Researcher: The target is an isochorismatase-like domain-containing protein from Enterococcus, and the binder is a 65-residue minibinder.
Target sequence: MSKSALLVVDVQTGTIAPLIGKEPFLKNVNAVIDQFHKKRLPVVLIKKAGYGELSPKLHQEACDLVVTKVQMNTFKAAEFKTLMEENDFENFVVVGLMSNACVQATCKGALAEGFPVTLIEDAHDSVLKPIRNIWNKKLKNAGVMTMTTKEYIEKLKKE
Starting binder sequence: MSKDLDEDKRELLEILLRIAPRLGGDPELIRLVIRFFRQQVGDDDDDDDDDDEFYYFDRLIVFLI

The two are predicted to dock like this:
């Protein structure tokens, strides 16, 4: 059975503050988190140093893993490398902030490390409306699997 | 297909051109906006980890709008 890990990238008080439409974004992120908890699959909450605490609106549970990084690419962070050594993650599902920054760098990082990666198209965001759309298409063209929150949850329920 | 991606690129350019005058003609900020646009719309594989200015630009944009 495939062991997916959810990467919740940089959903923090400082990163979410400038977003327009934060409630639909958070709803989608939390819907994926809830499914991972229900399936007892790992949730990794990632903090970028300097952007505040994890958002208190995340459906965080005590069993969730937490990683702090200074890099945009999660796969270059020492704490995440240690986590990879301790866990047998087989593929990654990515949600979080920002589409054009840490999200895209983390997706590309997963591909560079040889992992399959799924980006949830409507569970990442940016400050300007077309940026998310551009990066969904660019990352799909680069080999990232993309699907909506609804599609992904339906896929998980069938497994 | 590529038409839909080109439409998103045009929309981004239009937004950036609308906010550019608010930079007060500062050539450093204008160059930053142009670099930011190129990073979003380009097909280059040369994106690397030294692009930390992405988060700085996002904060600047929110301040301007």
């Amino acid at each position: 059975m495939s062991k997916s890990a959810l990467l919740v990238v940089d959903v923090q008080t400082g990163t979410i503050a400038p977003l327009i439409g934060k409630e639909p974004f958070l709803k989608n992120v939390n819907a994926v988190i809830d499914q991972f908890h229900k399936k007892r699959l790992p949730v990794v909450l990632i903090k970028k140093a300097g952007y505040g605490e994890l958002s208190p609106k995340l459906h965080q549970e005590a069993c969730d893993l937490v990683v702090t990084k200074v890099q945009m690419n999660t796969f270059k962070a020492a704490e995440f490398k240690t986590l990879m050594e301790e866990n047998d993650f087989e593929n990654f599902v990515v949600v979080g902030l920002m589409s054009n920054a840490c999200v895209q760098a983390t997706c590309k990082g997963a591909l560079a490390e040889g992992f399959p990666v799924t980006l949830i198209e409507d569970a990442h965001d940016s400050v300007l409306k077309p940026i998310r759309n551009i990066w969904n298409k660019k990352l799909k063209n680069a080999g990232v699997m993309t699907m909506t929150t609804k599609e992904y949850i339906e896929k998980l329920k069938k497994e | 297909m590529s038409k839909d991606l080109d439409e998103d690129k045009r929309e981004l350019l239009e937004i950036l051109l609308r906010i550019a005058p608010r930079l007060g003609g500062d050539p450093e900020l204008i160059r930053l906006v142009i670099r930011f646009f190129r990073q979003q719309v380009g097909d280059d594989d040369d994106d690397d980890d030294d692009d930390d200015e992405f988060y700085y630009f996002d904060r600047l944009i929110v301040f301007l709008i």
What does the site look like?

Modeller: It mixes grease and positive charge. Target helices offer Ile131, Ile134 and Trp135 beside Lys76, Lys108, Lys137 and Lys138; loops add Tyr51, Met72, Val127 and Leu128, and a strand adds Lys48. The binder's first helix lies on the Ile134 side, its second helix and the following loop sit near Trp135 and Lys138, and its third helix runs past Met72 and Val127. Structures and binding verdicts alike are computed predictions from modelled interfaces; nothing here is measured.

Researcher: What happens to binding when the binder carries Asp58Thr and Ile61Phe, both on the third helix?

Modeller: Binding probably deteriorates, and the starting design stays the incumbent. Asp58 packs against target Val127, and Ile61 against Val127 and Leu128. The model settles on no reliable placement for the variant, so its contacts can't be compared. Perhaps the larger Phe61 fits poorly, but the two replacements can't be separated.

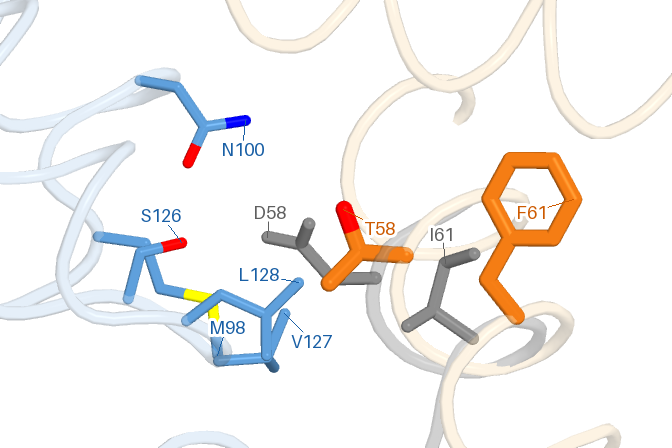
Asp58Thr and Ile61Phe near target Met98, Val127 and Leu128, with the old side chains gray, the new ones orange and the target's residues blue. Here and below, any dashes link polar atoms that lie close in one sampled model; the text goes by what most predictions agree on, which may be fewer bonds.

Researcher: Does Tyr56His, also on the third helix, improve the affinity?

Modeller: No, predicted affinity is about steady, and the incumbent stays. Neither Tyr56 nor His56 makes a lasting contact with the target, which probably explains why the swap matters so little.

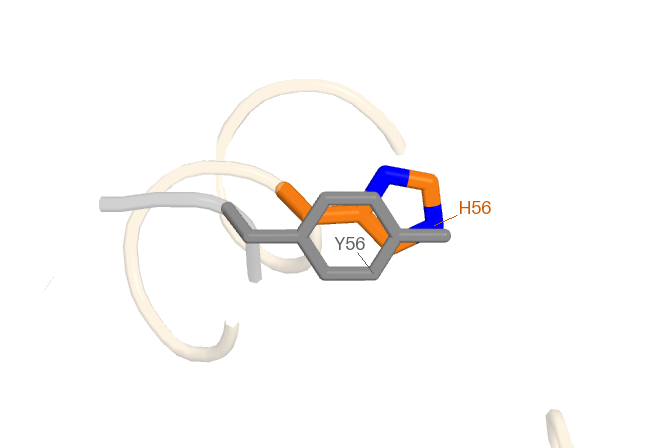
Tyr56His, with no target residue close enough to be drawn.

Researcher: Is the Leu5Asp variant, changed in the loop before the first helix, likely to gain or lose affinity?

Modeller: Likely neither; affinity probably holds, and Leu5 stays in the incumbent. Leu5 packs on target Ile134 and Lys137, while Asp5 keeps only Lys137. An acid suits a lysine's charge, which may offset the lost greasy contact.

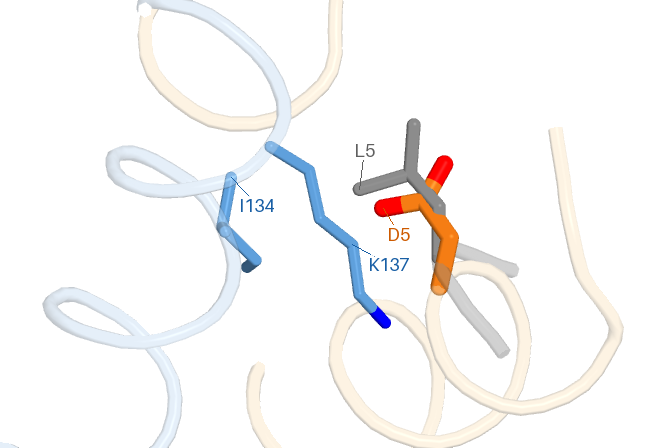
Leu5Asp beside target Ile134 and Lys137.

Researcher: Does the variant with Asp4Gln, in that same loop, and Asp58Leu bind more tightly or more loosely than the incumbent?

Modeller: More loosely, by prediction, so neither replacement is kept. Asp4 hydrogen-bonds to target Lys137 through its backbone, and Asp58 packs on Val127. The variant's pose is again too uncertain to read, so the contacts don't show which replacement does the harm.

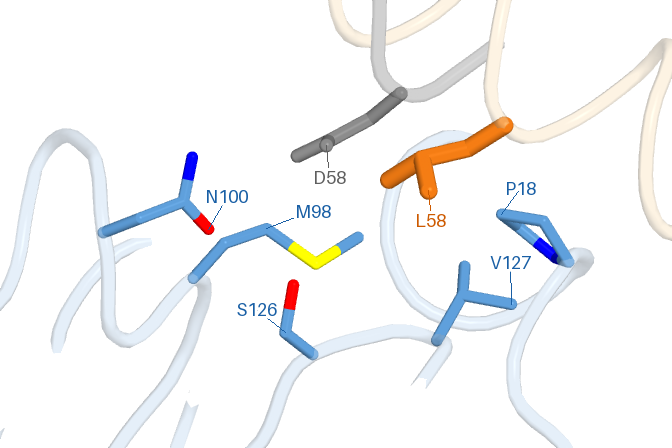
Asp58Leu near target Pro18, Met98 and Val127.

Researcher: What happens to binding with Asp46Pro, in the loop before the third helix, and Phe54Leu, on that helix?

Modeller: Binding probably improves, and by a large margin; this variant becomes the incumbent, carrying Pro46 and Leu54. Asp46 has no steady target contact, whereas Pro46 packs on Trp135 and makes a backbone hydrogen bond to Gln104. Residue 54 moves from Met72 to Ala101. Nearby, the binder's Asp45 now packs on Trp135, and Asp48 reaches Gln71 and the backbone of Met72. The likely reason is a better-engaged loop, though the pair shares the credit.

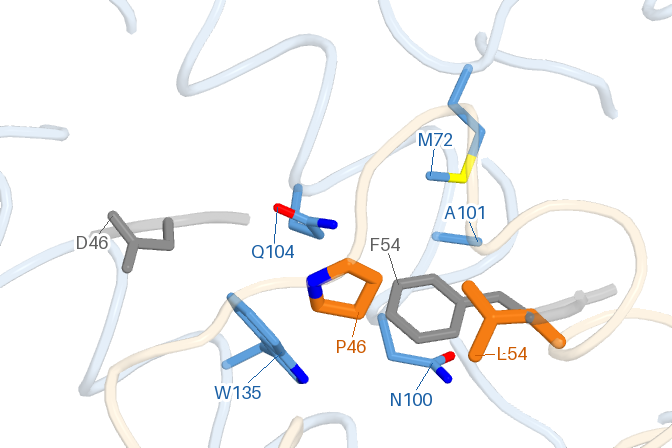
Phe54Leu and Asp46Pro near target Met72, Ala101, Gln104 and Trp135.

Researcher: Do Tyr55Pro and Ile61His, both on the third helix, improve the affinity?

Modeller: No, predicted affinity drops sharply, and the incumbent is unchanged. Tyr55 packs on target Tyr51, and Ile61 on Val127 and Leu128; the variant has no dependable pose. Proline tends to disrupt a helix, and histidine is more polar than isoleucine, so either could contribute.

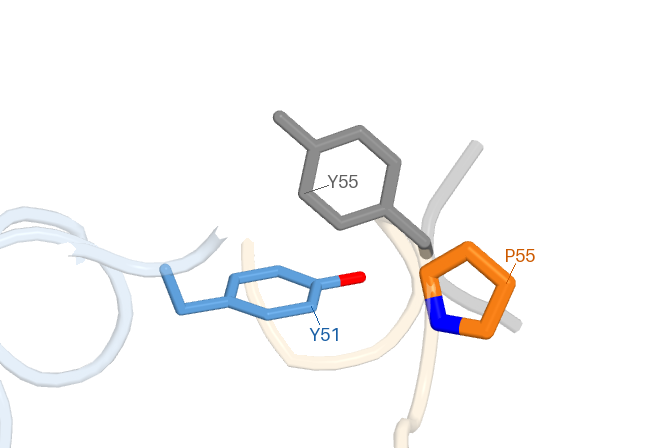
Tyr55Pro near target Tyr51, with the variant laid onto the earlier design's pose.

Researcher: Is the variant with Ile15Val, on the first helix, and Asp48Glu, at the start of the third, likely to gain or lose affinity?

Modeller: Likely to gain affinity, so Val15 and Glu48 both join the incumbent. Val15 keeps Leu128 but gives up Pro130. Glu48 loses a salt bridge with Lys76, yet packs on Met72 as well as Gln71 and hydrogen-bonds to the backbones of Met72 and Asn73. Glutamate's extra length may help it reach these, but the test doesn't separate it from Ile15Val.

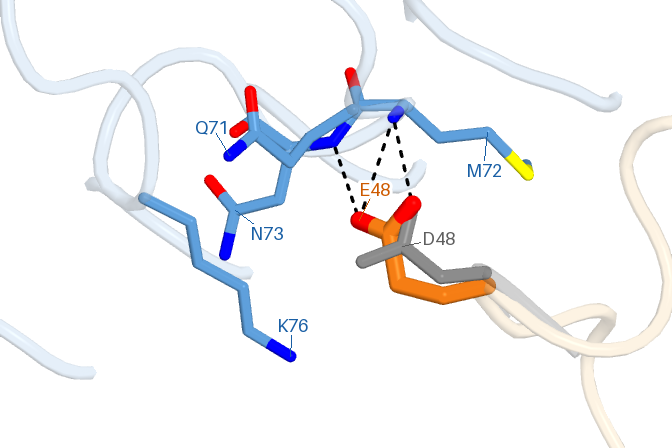
Asp48Glu near target Gln71, Met72, Asn73 and Lys76.

Researcher: Does a variant with Glu48Asp and Asp51Glu, one helical turn apart, bind more tightly or more loosely?

Modeller: More loosely, the model expects, and the incumbent keeps Glu48 and Asp51. The shorter Asp48 loses its packing on Met72 and its bond to the Asn73 backbone. Glu51 keeps Asp51's contacts, a salt bridge with Lys48 and packing on Met72. The visible loss is therefore at 48, though a cost at 51 can't be excluded.

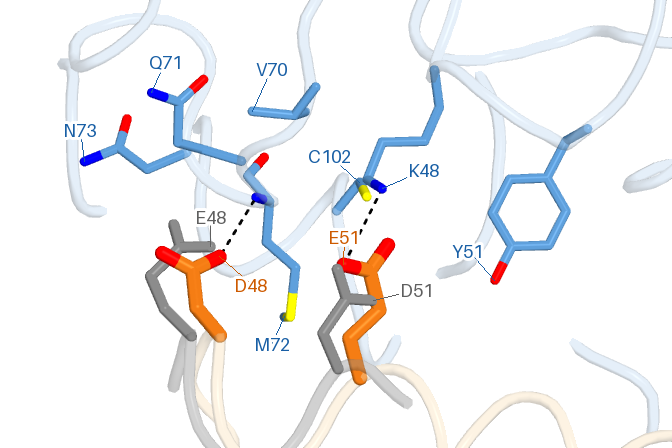
Glu48Asp and Asp51Glu near target Lys48, Met72 and Asn73.

Researcher: What happens to binding with Glu48Leu and Leu54Tyr?

Modeller: Binding probably deteriorates badly, and neither replacement is carried forward. Leu48 touches the target only lightly, without Glu48's hydrogen bonds to the loop backbone; it has no polar group to make them. Tyr54 still packs on Ala101. Pro46 also loses its bond to Gln104, and Asp45 its packing on Trp135, even as new contacts to Lys48 appear. The two replacements remain entangled.

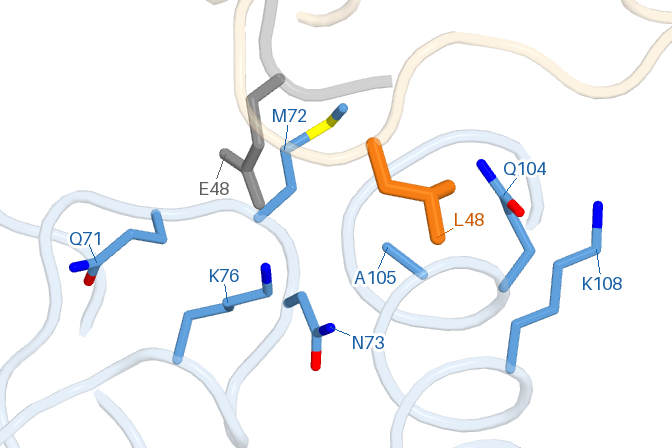
Glu48Leu near target Met72, Asn73, Gln104 and Ala105.

Researcher: Do Gln40Tyr, on the second helix, and Glu48Met improve the affinity?

Modeller: No, predicted affinity drops a long way, and the incumbent stands. Gln40 hydrogen-bonds to target Trp135 and, through its backbone, to Lys138; Glu48 holds the Met72 loop. No trustworthy pose emerges for the variant. Methionine can't replace glutamate's charge, and tyrosine is bulkier than glutamine, but their shares are unknown.

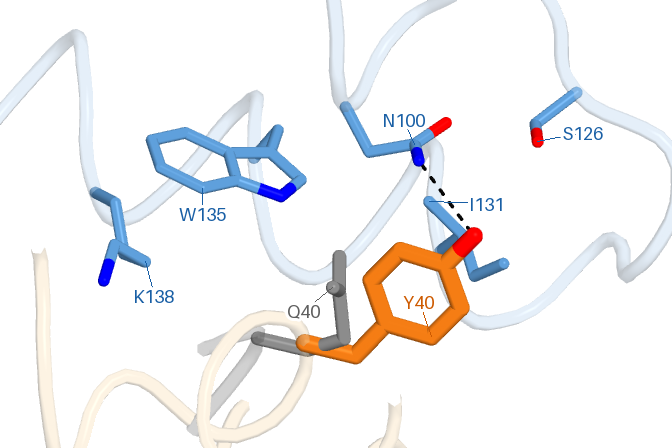
Gln40Tyr near target Ile131, Trp135 and Lys138.

Researcher: Is the variant with Asp6Glu and Asp8Tyr, where the first helix begins, likely to gain or lose affinity?

Modeller: Likely to lose a great deal of affinity; both aspartates stay. Each forms a salt bridge with target Lys137, and Asp8 also contacts Asn133 and Ile134. The variant's pose is unclear. Tyr8 gives up a negative charge beside a lysine, a plausible cause, while Glu6 retains its charge; still, the pair is tested only together.

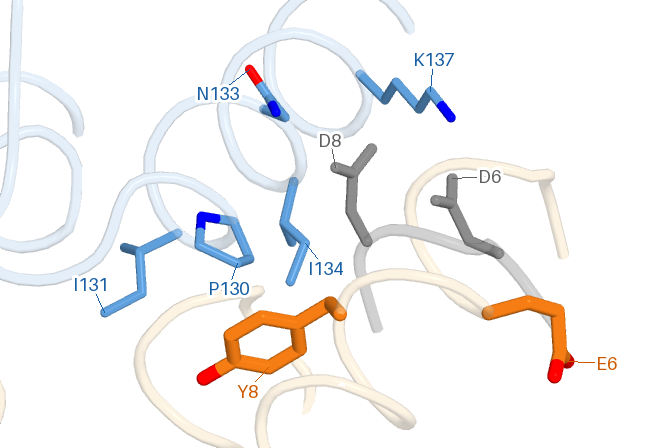
Asp8Tyr and Asp6Glu near target Asn133, Ile134 and Lys137, with the variant laid onto the earlier design's pose.

Researcher: Does the variant with Asp45Asn, in the loop before the third helix, and Asp51Glu bind more tightly or more loosely?

Modeller: Much more loosely, by prediction, so the incumbent doesn't change. Asp45 has salt bridges with Lys108 and Lys138. Asn45 stays close to both and to Trp135, but being neutral it can offer Lys138 only a hydrogen bond. Glu51 keeps its predecessor's contacts. Lost charge at 45 is the likelier reason, without being isolated.

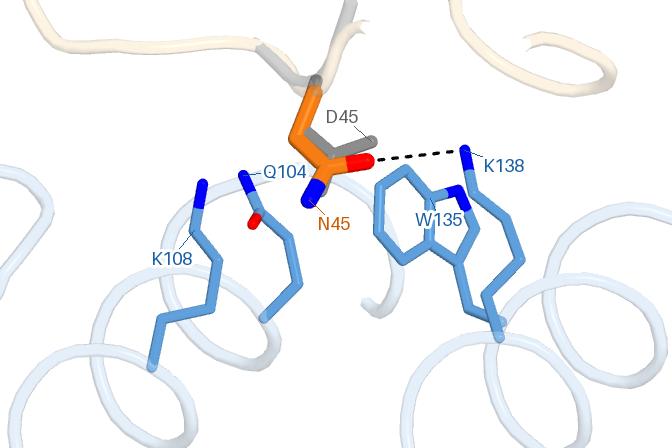
Asp45Asn near target Lys108, Trp135 and Lys138.

Researcher: What happens to binding with Gln39Leu, on the second helix, and Tyr55Phe?

Modeller: Binding probably deteriorates, and both original residues remain. Gln39 makes a backbone hydrogen bond to target Lys138; Leu39 has only faint contact there. Phe55 still packs on Tyr51. Asp8 also loses its bond to Asn133, and Val62 its packing on Val127. The disturbance seems to come more from 39 than from 55, but that is an inference.

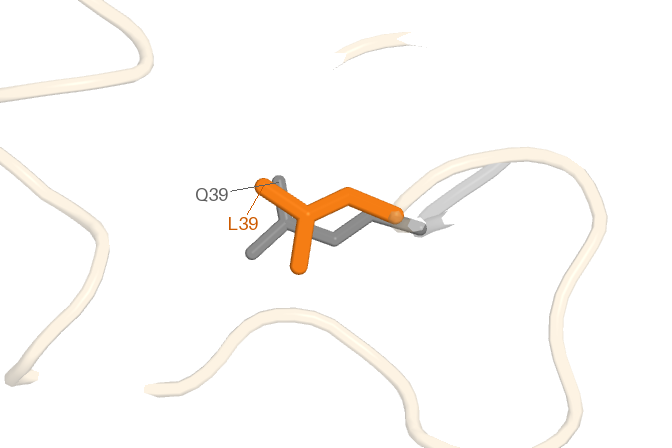
Gln39Leu, with no target residue close enough to be drawn.

Researcher: Does Lys9Gln, on the first helix, improve the affinity?

Modeller: Yes, predicted affinity improves, and Gln9 enters the incumbent. Both side chains pack on target Ile134, so that contact doesn't explain the gain. Removing a positive charge from a lysine-rich neighbourhood may ease repulsion. Elsewhere, Glu48 gains packing on Lys76, while the binder's Arg59 loses a bond to the Gly14 backbone.

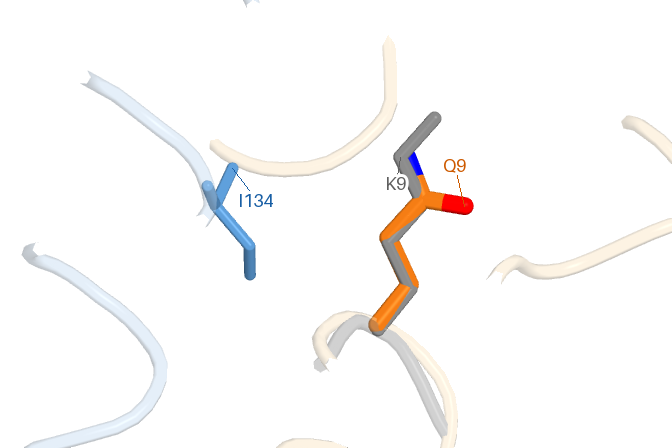
Lys9Gln against target Ile134.

Researcher: Is the variant with Gln40Asn and Tyr55Phe likely to gain or lose affinity?

Modeller: Likely neither; affinity probably holds, and the incumbent is retained. Asn40 loses packing on Ile134 but keeps the bonds to Trp135 and Lys138, as its similar polar group allows. Phe55 packs on Tyr51 as Tyr55 does, so the ring seems to be what counts there.

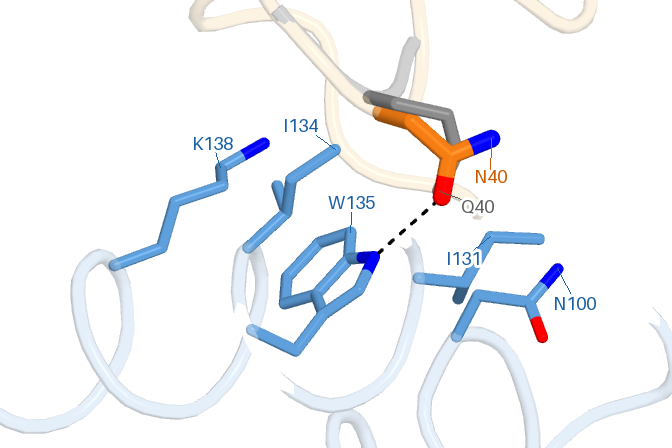
Gln40Asn near target Ile134, Trp135 and Lys138.

Researcher: Does the variant with Glu48Phe and Asp51Asn bind more tightly or more loosely?

Modeller: Far more loosely, according to the model, and both acids stay. Phe48 swaps the Met72 loop for Gln104, and Asn51 loses the salt bridge with Lys48, keeping only slight contact with Met72. Asp45 and Pro46 lose contacts too. Two negative charges vanish near target lysines, a likely shared cause.

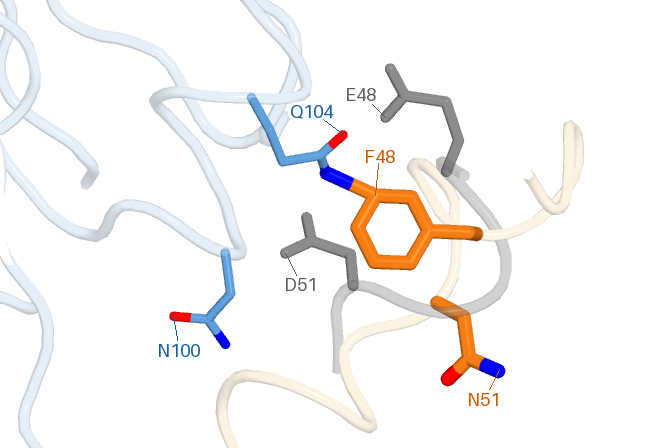
Glu48Phe and Asp51Asn near target Asn100 and Gln104, with the old binder laid onto the new pose.

Researcher: What happens to binding with Asp51Ser by itself?

Modeller: Binding probably deteriorates, so Asp51 stays. Ser51 still packs on Met72 and hydrogen-bonds to Lys48, but it is neutral and the salt bridge is gone. With a single replacement, the loss belongs to position 51, and the missing charge is the natural explanation.

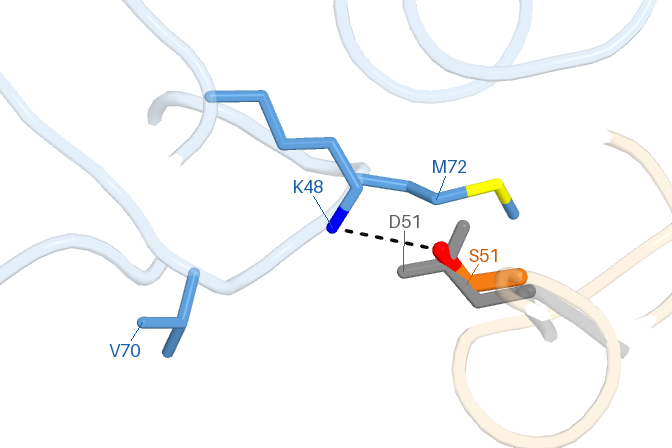
Asp51Ser near target Lys48, Val70 and Met72.

Researcher: Does Asp58Trp improve the affinity?

Modeller: No, predicted affinity drops, and Asp58 is kept. Trp58 actually packs on more of the target, adding Thr15, Pro18 and Met98 to Val127. The contacts therefore don't explain the loss; touching more surface isn't enough.

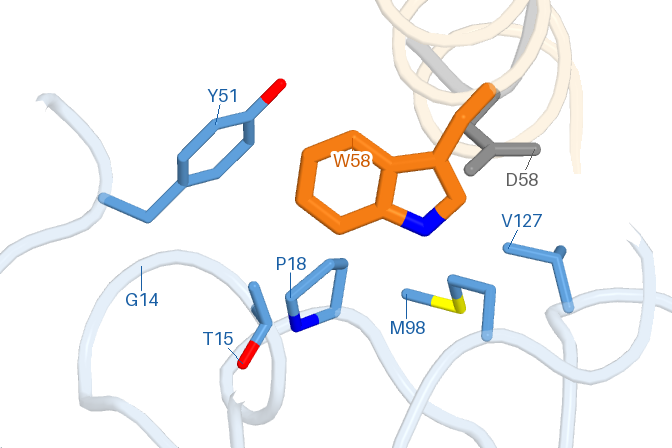
Asp58Trp near target Thr15, Pro18, Met98 and Val127.

Researcher: Which design is the overall best, then?

Modeller: The incumbent after Lys9Gln, predicted to bind far better than the start. It carries Lys9Gln, Ile15Val, Asp46Pro, Asp48Glu and Phe54Leu.
Final binder sequence: MSKDLDEDQRELLEVLLRIAPRLGGDPELIRLVIRFFRQQVGDDDPDEDDDDELYYFDRLIVFLI

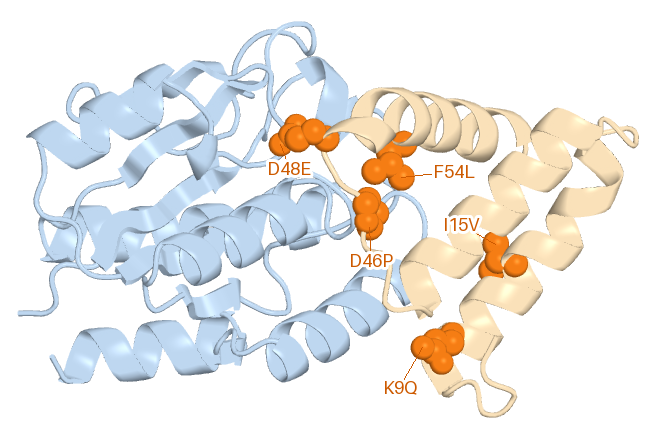
The whole final complex, with the target pale blue, the binder pale orange and the side chains that differ from the start shown as orange spheres.

Researcher: What does this target want from a binder?

Modeller: The predictions favor acids facing its lysines. Asp51 has the clearest support, since serine alone costs affinity there. Glu48 suits the Met72 loop: aspartate, leucine, methionine and phenylalanine all appear in weaker variants, though always with a partner. Asp45, Asp6 and Asp8 look worth keeping on similar, unseparated evidence. Position 9 prefers neutral glutamine to lysine.

Between the charges, the site takes modest greasy side chains: Leu12 on Ile131 and Ile134, Val15 on Leu128, Ile61 on Val127 and Leu128. Pro46 and Leu54 arrive together with a large gain, so they share it. Position 55 appears to need an aromatic ring, and position 40 a polar side chain that reaches Trp135.

Avoid replacing Asp58: threonine, leucine and tryptophan all accompany losses, tryptophan on its own, for reasons the contacts leave open. Be wary of proline within the third helix, and of trading acids for grease near the lysines. Positions 5 and 56 look more forgiving.